The target is 8-oxo-dGTP diphosphatase from Ligilactobacillus equi.

Target sequence: MTNTQIRAVAAVIGDGQGRYLMGRRKTDRIAGGKWEFPGGKVEAGESLREALKREIWEELGDQVEIGNLVCSTINHDYPWGQVTISFFAASLSSHHLKQVAASEFIWDTPEKLLQLDVLPASRSVLEELNGG

Starting antibody Fv, with each chain numbered sequentially: VH: QVQLQQSDAELVKPGASVKISCKASGYIFTRFPIHWAKQKPEQGLEWIGYIKPYNGNPKYNEKFKGKATLTADKSSSTAYMQLNSLTSEDSAVYFCKRALLNHWGQGTTLTVSS VL: DIQMTQSPASLSVSVGETVTITCRASENIDDKLAWYQQKQGKSPQLLVYAATNLADGVPSRFSGSGSGTQYSLKINSLQSEDFGSYYCQHSRRLPRTFGGGTRLEIK

Modelled complex:
Amino acid sequence: MTNTQIRAVAAVIGDGQGRYLMGRRKTDRIAGGKWEFPGGKVEAGESLREALKREIWEELGDQVEIGNLVCSTINHDYPWGQVTISFFAASLSSHHLKQVAASEFIWDTPEKLLQLDVLPASRSVLEELNGG
Amino acid sequence: QVQLQQSDAELVKPGASVKISCKASGYIFTRFPIHWAKQKPEQGLEWIGYIKPYNGNPKYNEKFKGKATLTADKSSSTAYMQLNSLTSEDSAVYFCKRALLNHWGQGTTLTVSS
Amino acid sequence: DIQMTQSPASLSVSVGETVTITCRASENIDDKLAWYQQKQGKSPQLLVYAATNLADGVPSRFSGSGSGTQYSLKINSLQSEDFGSYYCQHSRRLPRTFGGGTRLEIK
């Protein structure tokens, strides 16, 4: 079995007031309707940080200031290979979020966000931000 | 580079109080809880609690309520743990740790001796 | 509180052997388990988080497994730098209890 290794990035975007941004996957996608930190796949020739800036612009219509790596996870759930997701601490440059679809984004504390149906990798990060 | 620098070892008498510091650098201090742990040479590790630096809200292991007080100073990016009414049972190495990944302070040795 | 029963408490083995350390939780912890390695005089160092995910820089000879109440850390082909103490810790809820530890010594 040949394993294809895909890299993905996600932004742990905070507002400085203890709240974080989560996005909801569109219902017509794999794991649709579930919540996650914004991000996407790294394209050929991109650095992780370049990919994250591009994905945040595409999803939110905003520029992002990218901080330190928060963690990486390896997801082996795909028959064709694995995905490594790198989570970065981040801040948005403006407060203007462009709507991609209604109700796709929420700002809240980790405690409140943990009540949503969050994808496992993002849930693990939220749990640590919450302290437990 | 993320770094947690703890204050120096302390030698104190029973009944005293001590305040151990944990200075963070290389990341946004308000984004992550700081956890504290106690380790006696023969007894392994105990979780004391955490502090959320953004709002200063702590949570404690019940065993350490009244013994430990956790605070954070956003302006200096420093978390603190105060230990009160010290006894020989408080002699240990104390660690701070940032939530997520592998970011530990170097440890602070506390010796309580008459 | 969730109690973490870690075994064995100590283990004497030779370089090249395979070692398994176990942690049993008193109730389901839903894979919210970390493994730490601690060398004498040093801070604990994260090996595994969320039961199965290797921390960055951890050699592939380490692996975590388990679910529910039973979890294991396996070290294949032990190296001289792997001797030290090992601890599990759950994060299912507060307090975040550690296991009692395993001291891994050279035979």
């Amino acid at each position: 079995m040949t394993n294809t290794q895909i890299r993905a990035v996600a932004a742990v975007i905070g507002d400085g007031q203890g709240r974080y941004l989560m996005g909801r996957r569109k219902t017509d996608r794999i794991a649709g309707g579930k919540w996650e930190f914004p991000g996407g796949k790294v394209e050929a020739g991109e650095s992780l940080r370049e990919a994250l800036k591009r994905e945040i612009w595409e999803e939110l219509g905003d520029q992002v200031e990218i901080g330190n790596l928060v963690c990486s996870t390896i997801n082996h759930d795909y028959p064709w290979g694995q995905v490594t997701i790198s989570f970065f601490a981040a801040s948005l440059s403006s407060h203007h979020l462009k709507q991609v679809a209604a109700s796709e984004f929420i700002w809240d504390t980790p405690e409140k966000l943990l009540q949503l149906d969050v994808l496992p990798a993002s849930r693990s990060v939220l749990e640590e931000l919450n302290g437990g | 580079q993320v770094q947690l620098q703890q204050s120096d070892a302390e030698l104190v008498k029973p009944g005293a109080s001590v305040k151990i510091s944990c200075k963070a650098s290389g990341y946004i201090f308000t984004r992550f809880p700081i956890h504290w742990a106690k380790q006696k040479p023969e007894q392994g590790l105990e979780w004391i609690g955490y502090i959320k630096p953004y709002n200063g809200n702590p949570k404690y292991n019940e065993k350490f309520k009244g013994k430990a007080t956790l605070t954070a100073d956003k302006s200096s990016s420093t978390a603190y743990m105060q230990l009160n009414s010290l006894t020989s049972e408080d002699s240990a190495v104390y660690f701070c740790k940032r939530a997520l990944l592998n970011h530990w302070g170097q440890g602070t040795t506390l010796t309580v001796s008459s | 509180d969730i109690q973490m029963t870690q075994s064995p408490a100590s283990l004497s083995v030779s370089v090249g052997e395979t070692v398994t350390i176990t942690c049993r939780a008193s109730e389901n912890i839903d894979d919210k388990l970390a493994w730490y390695q601690q060398k004498q005089g040093k801070s604990p160092q994260l090996l595994v988080y969320a039961a199965t995910n290797l921390a960055d820089g951890v050699p592939s000879r380490f692996s975590g497994s388990g679910s529910g109440t039973q979890y294991s850390l396996k070290i294949n082909s032990l190296q001289s730098e792997d001797f030290g103490s090992y601890y599990c810790q759950h994060s299912r809820r507060l307090p975040r209890t550690f296991g009692g530890g395993t001291r891994l010594e050279i035979k």

All structures and effects described here are computed predictions, and none has been checked by experiment.

What does heavy-chain p.Ile28Thr do to the starting design, where this CDR-H1 isoleucine only grazes target Ser91? It is predicted to improve binding, and the variant becomes the current lead. Thr28 has no lasting contact with the target, so the contacts do not explain the gain.

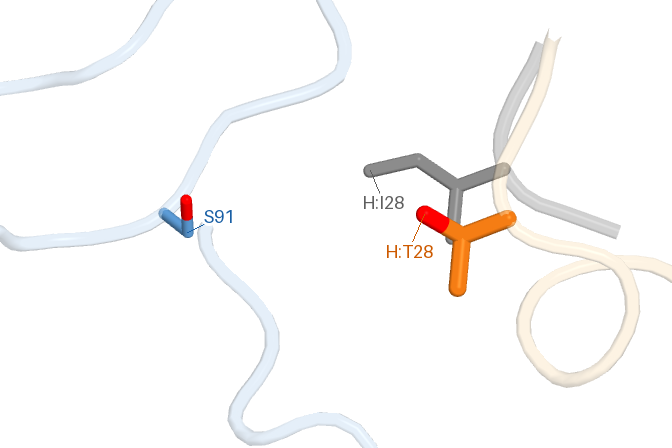
Heavy-chain p.Ile28Thr near target Ser91, with the old side chain gray, the new one orange and target residues blue. The close-ups each come from a single predicted structure, whose polar contacts are dashed; the text goes by what most predictions agree on, which may be fewer bonds.

Heavy-chain Leu101, in CDR-H3, rests against target Leu69, Val70 and Cys71; how does p.Leu101Tyr fare? The edit is predicted to be harmless but no help, so leucine stays. Tyrosine keeps the contacts with Val70 and Cys71 but not Leu69, and its larger ring seems to add nothing useful.

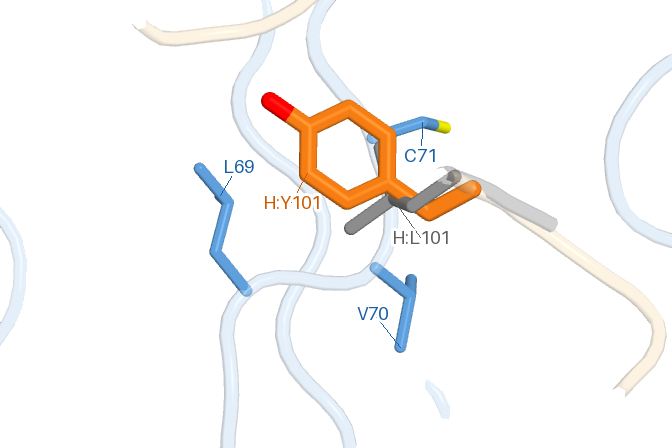
Heavy-chain p.Leu101Tyr with target Leu69, Val70 and Cys71.

What about heavy-chain p.Arg31Pro, in CDR-H1? The arginine lies against target Gly14, hydrogen-bonds to the backbone of Val12, Gly14 and Ala90, and bonds through its own backbone to Tyr20. The predicted effect is strongly negative, and the edit is dropped. Proline keeps the backbone bond and leans on Tyr20, but loses the other contacts. It is probably too short to fill the site, and may also constrain the loop.

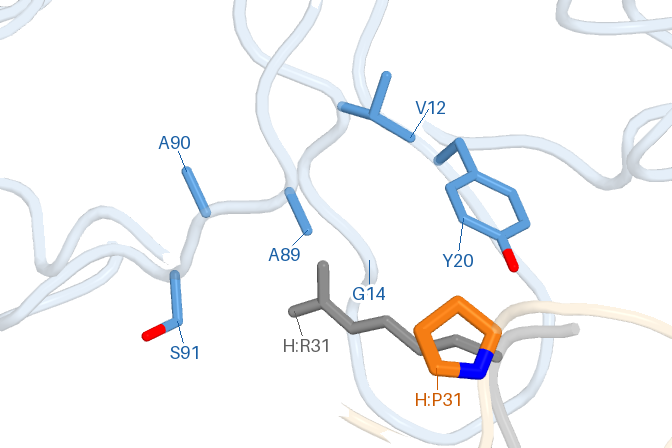
Heavy-chain p.Arg31Pro with target Val12, Gly14, Tyr20 and Ala90.

What happens with heavy-chain p.Ala99Arg, at a CDR-H3 alanine that just brushes target Glu128? This is predicted to impair binding severely, and alanine is retained. Arg99 forms a salt bridge with target Glu127 and contacts Glu128 and Gly132, but the binder shifts and heavy-chain Arg31 loses its bonds to target Gly14 and Tyr20. Making room for the long side chain apparently costs more than the charge pair earns.

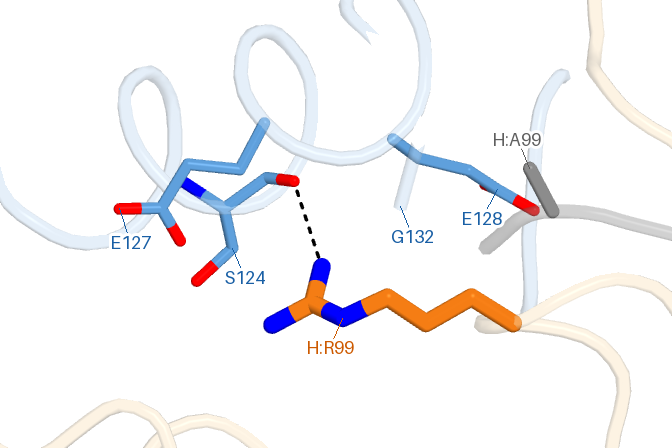
Heavy-chain p.Ala99Arg with target Glu127, Glu128 and Gly132, the old binder laid onto the new pose.

How does heavy-chain p.Arg31Phe do, replacing the arginine that bonds to the backbone of target Val12, Gly14 and Ala90? It is predicted to be helpful and joins the current lead. Phenylalanine gives up those bonds, keeps its backbone bond to target Tyr20, and settles against Gly14, Tyr20 and Ala89. Covering this largely nonpolar patch is probably worth more than placing a charge in it.

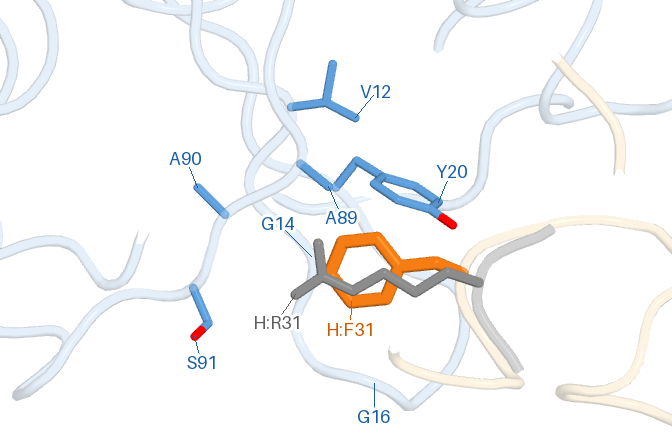
Heavy-chain p.Arg31Phe with target Val12, Gly14, Tyr20, Ala89 and Ala90.

Does heavy-chain p.Leu101Ile matter, given leucine's contacts with target Leu69, Val70 and Cys71? Predicted binding is about the same, and the current lead stands. Isoleucine touches target Asn68 instead, while CDR-H1 gains contacts with Gly16 and loses some elsewhere. Leucine's exact fit appears dispensable.

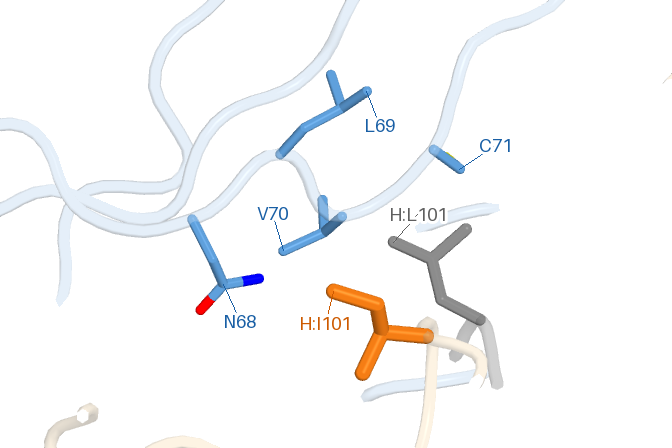
Heavy-chain p.Leu101Ile with target Asn68, Leu69, Val70 and Cys71.

What comes of heavy-chain p.Pro33Asn + heavy-chain p.Leu100Phe + light-chain p.Leu94Val? Pro33 in CDR-H1 touches target Leu129, Leu100 in CDR-H3 touches Val70 and Glu128, and Leu94 in CDR-L3 touches Gly132. Together the edits are predicted to improve binding, and all three are carried forward.

Asn33 hydrogen-bonds to the backbone of target Leu129, and Val94 still meets Gly132. Phe100 spans target Val70, Cys71, Val125, Glu128 and Leu129, adding a backbone bond to Glu128. Both the new bonds and better filling of the hydrophobic space between strand and helix could contribute, but no single edit can be credited.

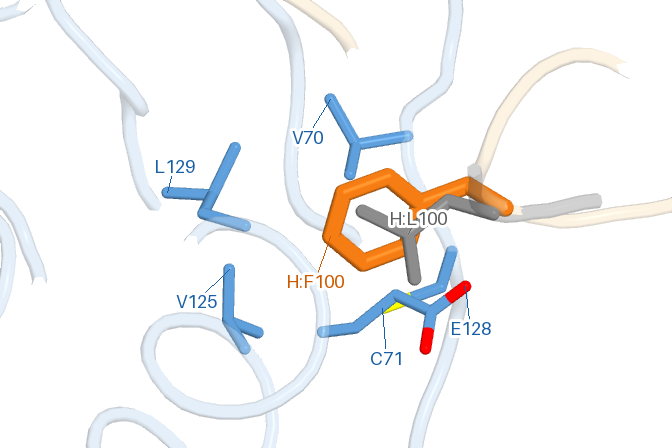
Heavy-chain p.Leu100Phe with target Val70, Cys71, Val125, Glu128 and Leu129.

What does a charge do beside target Leu69, Val70 and Cys71, when heavy-chain p.Leu101Arg replaces the leucine touching them? The predicted effect is neutral, and the edit is not kept. Arginine lies along Leu69 and Val70 and bonds to the Leu69 backbone. With tyrosine and isoleucine also tolerated, this position seems undemanding.

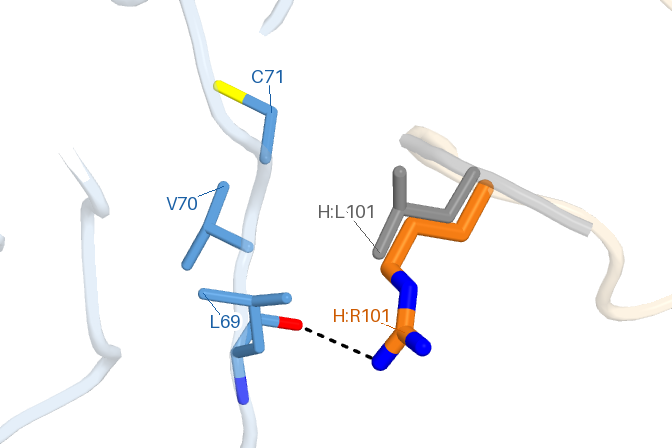
Heavy-chain p.Leu101Arg with target Leu69, Val70 and Cys71.

Heavy-chain Tyr54, in CDR-H2, covers target Gln17 and Gly18; what follows from p.Tyr54Lys? It is predicted to be very harmful, so tyrosine remains. No reliable bound arrangement emerges, leaving lysine's contacts unknown. Plausibly, a flat ring suits this glycine-rich loop better than a flexible, charged chain.

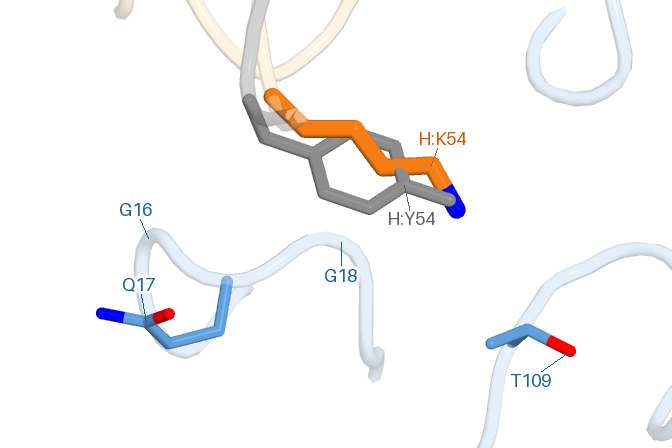
Heavy-chain p.Tyr54Lys with target Gly16, Gln17 and Gly18.

How much does heavy-chain p.Tyr50Phe change? This CDR-H2 tyrosine sits against target Gly131 and hydrogen-bonds to the backbone of Asn130 and Gly132. Predicted binding hardly moves, and the current lead is kept. Phenylalanine retains only the Gly131 contact, suggesting that the hydroxyl's bonds bring little net benefit, perhaps because water can replace them.

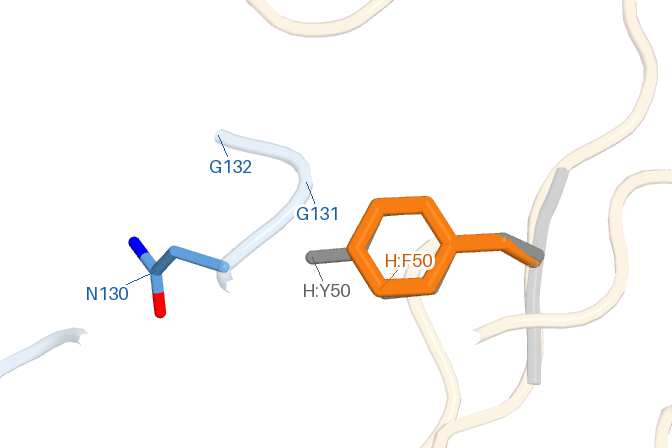
Heavy-chain p.Tyr50Phe with target Asn130, Gly131 and Gly132.

And heavy-chain p.Tyr50His, at the same contact with target Asn130, Gly131 and Gly132? It is predicted to be harmless, with no gain to carry forward. Histidine also rests on Gly131. Heavy-chain Lys59 gains a bond to the target Gly132 backbone, while light-chain Arg96 loses its bond to Gly131. Any of these three rings seems sufficient.

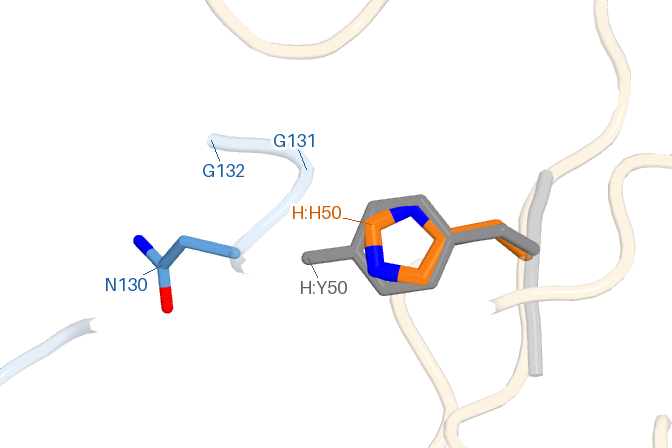
Heavy-chain p.Tyr50His with target Asn130, Gly131 and Gly132.

What if heavy-chain p.Phe31Arg + p.Asn33Pro + p.Phe100Leu restores three starting residues? Phe31 contacts target Gly14, Gly16, Tyr20, Ala89 and Ala90, Asn33 bonds to Leu129, and Phe100 bridges strand and helix. The combination is predicted to impair binding greatly and is discarded.

Arg31 regains bonds to the target Val12 and Ala90 backbone, Pro33 touches Leu129 without bonding, and Leu100 misses Val125 and Leu129. Reduced nonpolar coverage is a likely factor, though the loss cannot be divided among the edits.

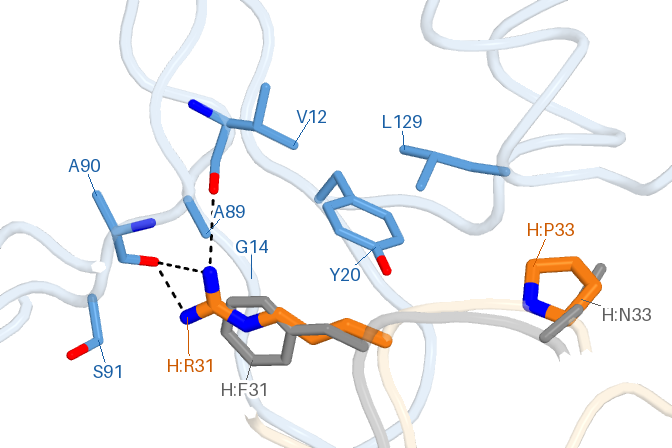
Heavy-chain p.Phe31Arg + p.Asn33Pro with target Val12, Gly14, Tyr20, Ala90 and Leu129.

How does the design respond to heavy-chain p.Lys59Ser + heavy-chain p.Arg98Glu + light-chain p.Tyr49His? Lys59 in CDR-H2 and Arg98 in CDR-H3 only skim target Gly132 and Leu69, respectively, while framework Tyr49 bonds to the Ser72 backbone. The predicted effect is negative, and none is kept.

His49 preserves its bond, but Ser59 and Glu98 make no stable target contact. Heavy-chain Tyr50 and Phe100 lose their bonds to target Gly132 and Glu128. Removing positive charge near an acidic helix may contribute, but the cause is not isolated.

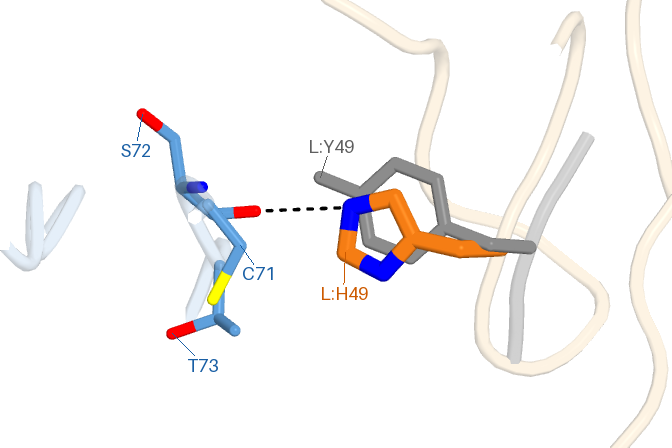
Light-chain p.Tyr49His with target Cys71, Ser72 and Thr73.

What is the effect of light-chain p.Val94Thr, where valine touches target Gly132? No real change in binding is predicted, so valine stays. The similarly shaped but more polar threonine only brushes Gly131 and Gly132, suggesting that this contact carries little weight.

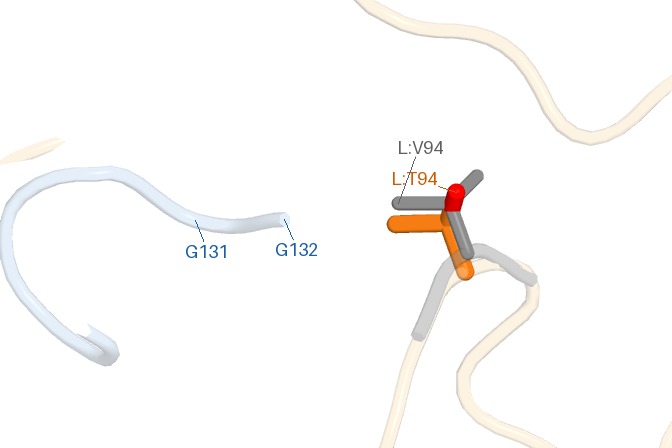
Light-chain p.Val94Thr with target Gly131 and Gly132.

What does heavy-chain p.Phe31Ile do to a position contacting target Gly14, Gly16, Tyr20, Ala89 and Ala90? Its predicted effect is negligible, and phenylalanine is retained. Isoleucine lies against Gly14 and Tyr20 and keeps the backbone bond to Tyr20. Given the arginine and proline results, nonpolar bulk seems to matter more than aromaticity.

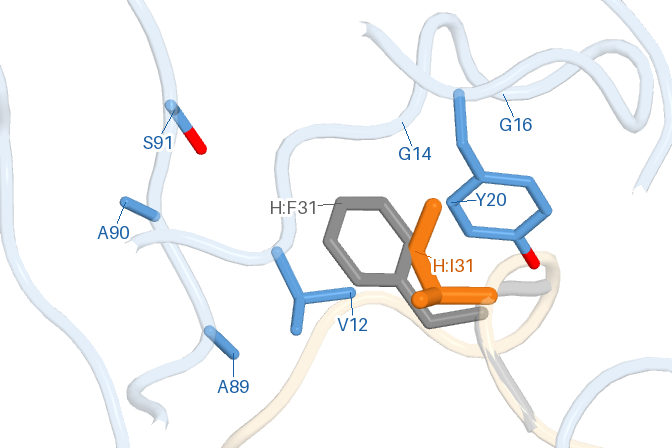
Heavy-chain p.Phe31Ile with target Gly14, Gly16, Tyr20, Ala89 and Ala90.

Heavy-chain Asn33 bonds to the backbone of target Leu129; how does p.Asn33Tyr compare? It is predicted to be highly harmful and is set aside. Tyrosine bonds instead to the target Asn130 backbone and touches Asn130 and Gly131. The binder moves, and heavy-chain Thr30 and Phe31 lose target Gly16. The ring is probably too large for a spot that accommodates proline or asparagine.

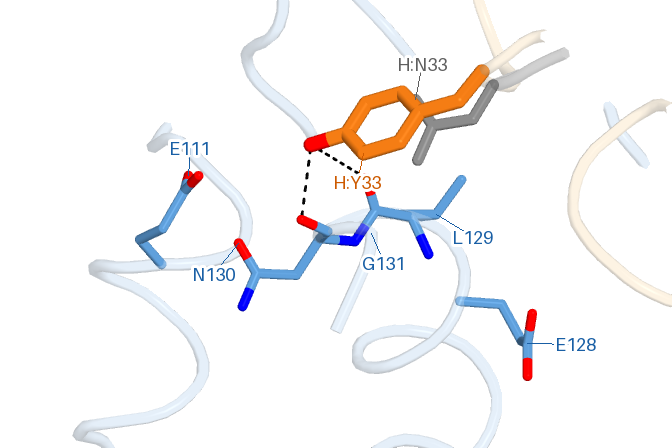
Heavy-chain p.Asn33Tyr with target Leu129, Asn130 and Gly131.

Which design comes out best overall? It combines heavy-chain p.Ile28Thr + p.Arg31Phe + p.Pro33Asn + p.Leu100Phe with light-chain p.Leu94Val. It has a confidently modelled interface and is predicted to bind far better than the start.

Final sequence: VH: QVQLQQSDAELVKPGASVKISCKASGYTFTFFNIHWAKQKPEQGLEWIGYIKPYNGNPKYNEKFKGKATLTADKSSSTAYMQLNSLTSEDSAVYFCKRAFLNHWGQGTTLTVSS VL: DIQMTQSPASLSVSVGETVTITCRASENIDDKLAWYQQKQGKSPQLLVYAATNLADGVPSRFSGSGSGTQYSLKINSLQSEDFGSYYCQHSRRVPRTFGGGTRLEIK

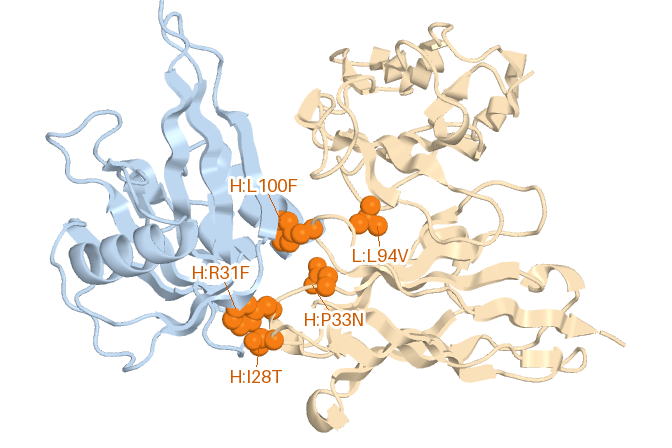
The final complex, with the target pale blue, the binder pale orange and side chains that differ from the start as orange spheres.

What does this target want from a binder? The predictions favor a sizable nonpolar side chain, phenylalanine or isoleucine, at heavy-chain 31 by target Gly14 and Tyr20, and tyrosine at heavy-chain 54 over Gln17 and Gly18. They also favor heavy-chain Phe100 between target Val70 and Leu129 together with a compact Asn33 bonding to the Leu129 backbone, although neither was introduced alone. Heavy-chain Thr28 is preferred to isoleucine for reasons that remain unclear.

In the model, heavy-chain Phe32 adds nonpolar contact, and light-chain Lys32 and Arg96 pair with target Glu127 and Glu128, but these were never varied. Heavy-chain 50 accepts several rings, heavy-chain 101 accepts quite different side chains, and light-chain 94 takes valine or threonine.

The predictions argue against proline at heavy-chain 31, lysine at 54, and the combined edits at heavy-chain 59 and 98 and light-chain 49. They also disfavor bulky residues at heavy-chain 33 and 99, where new polar contacts come with a displaced binder.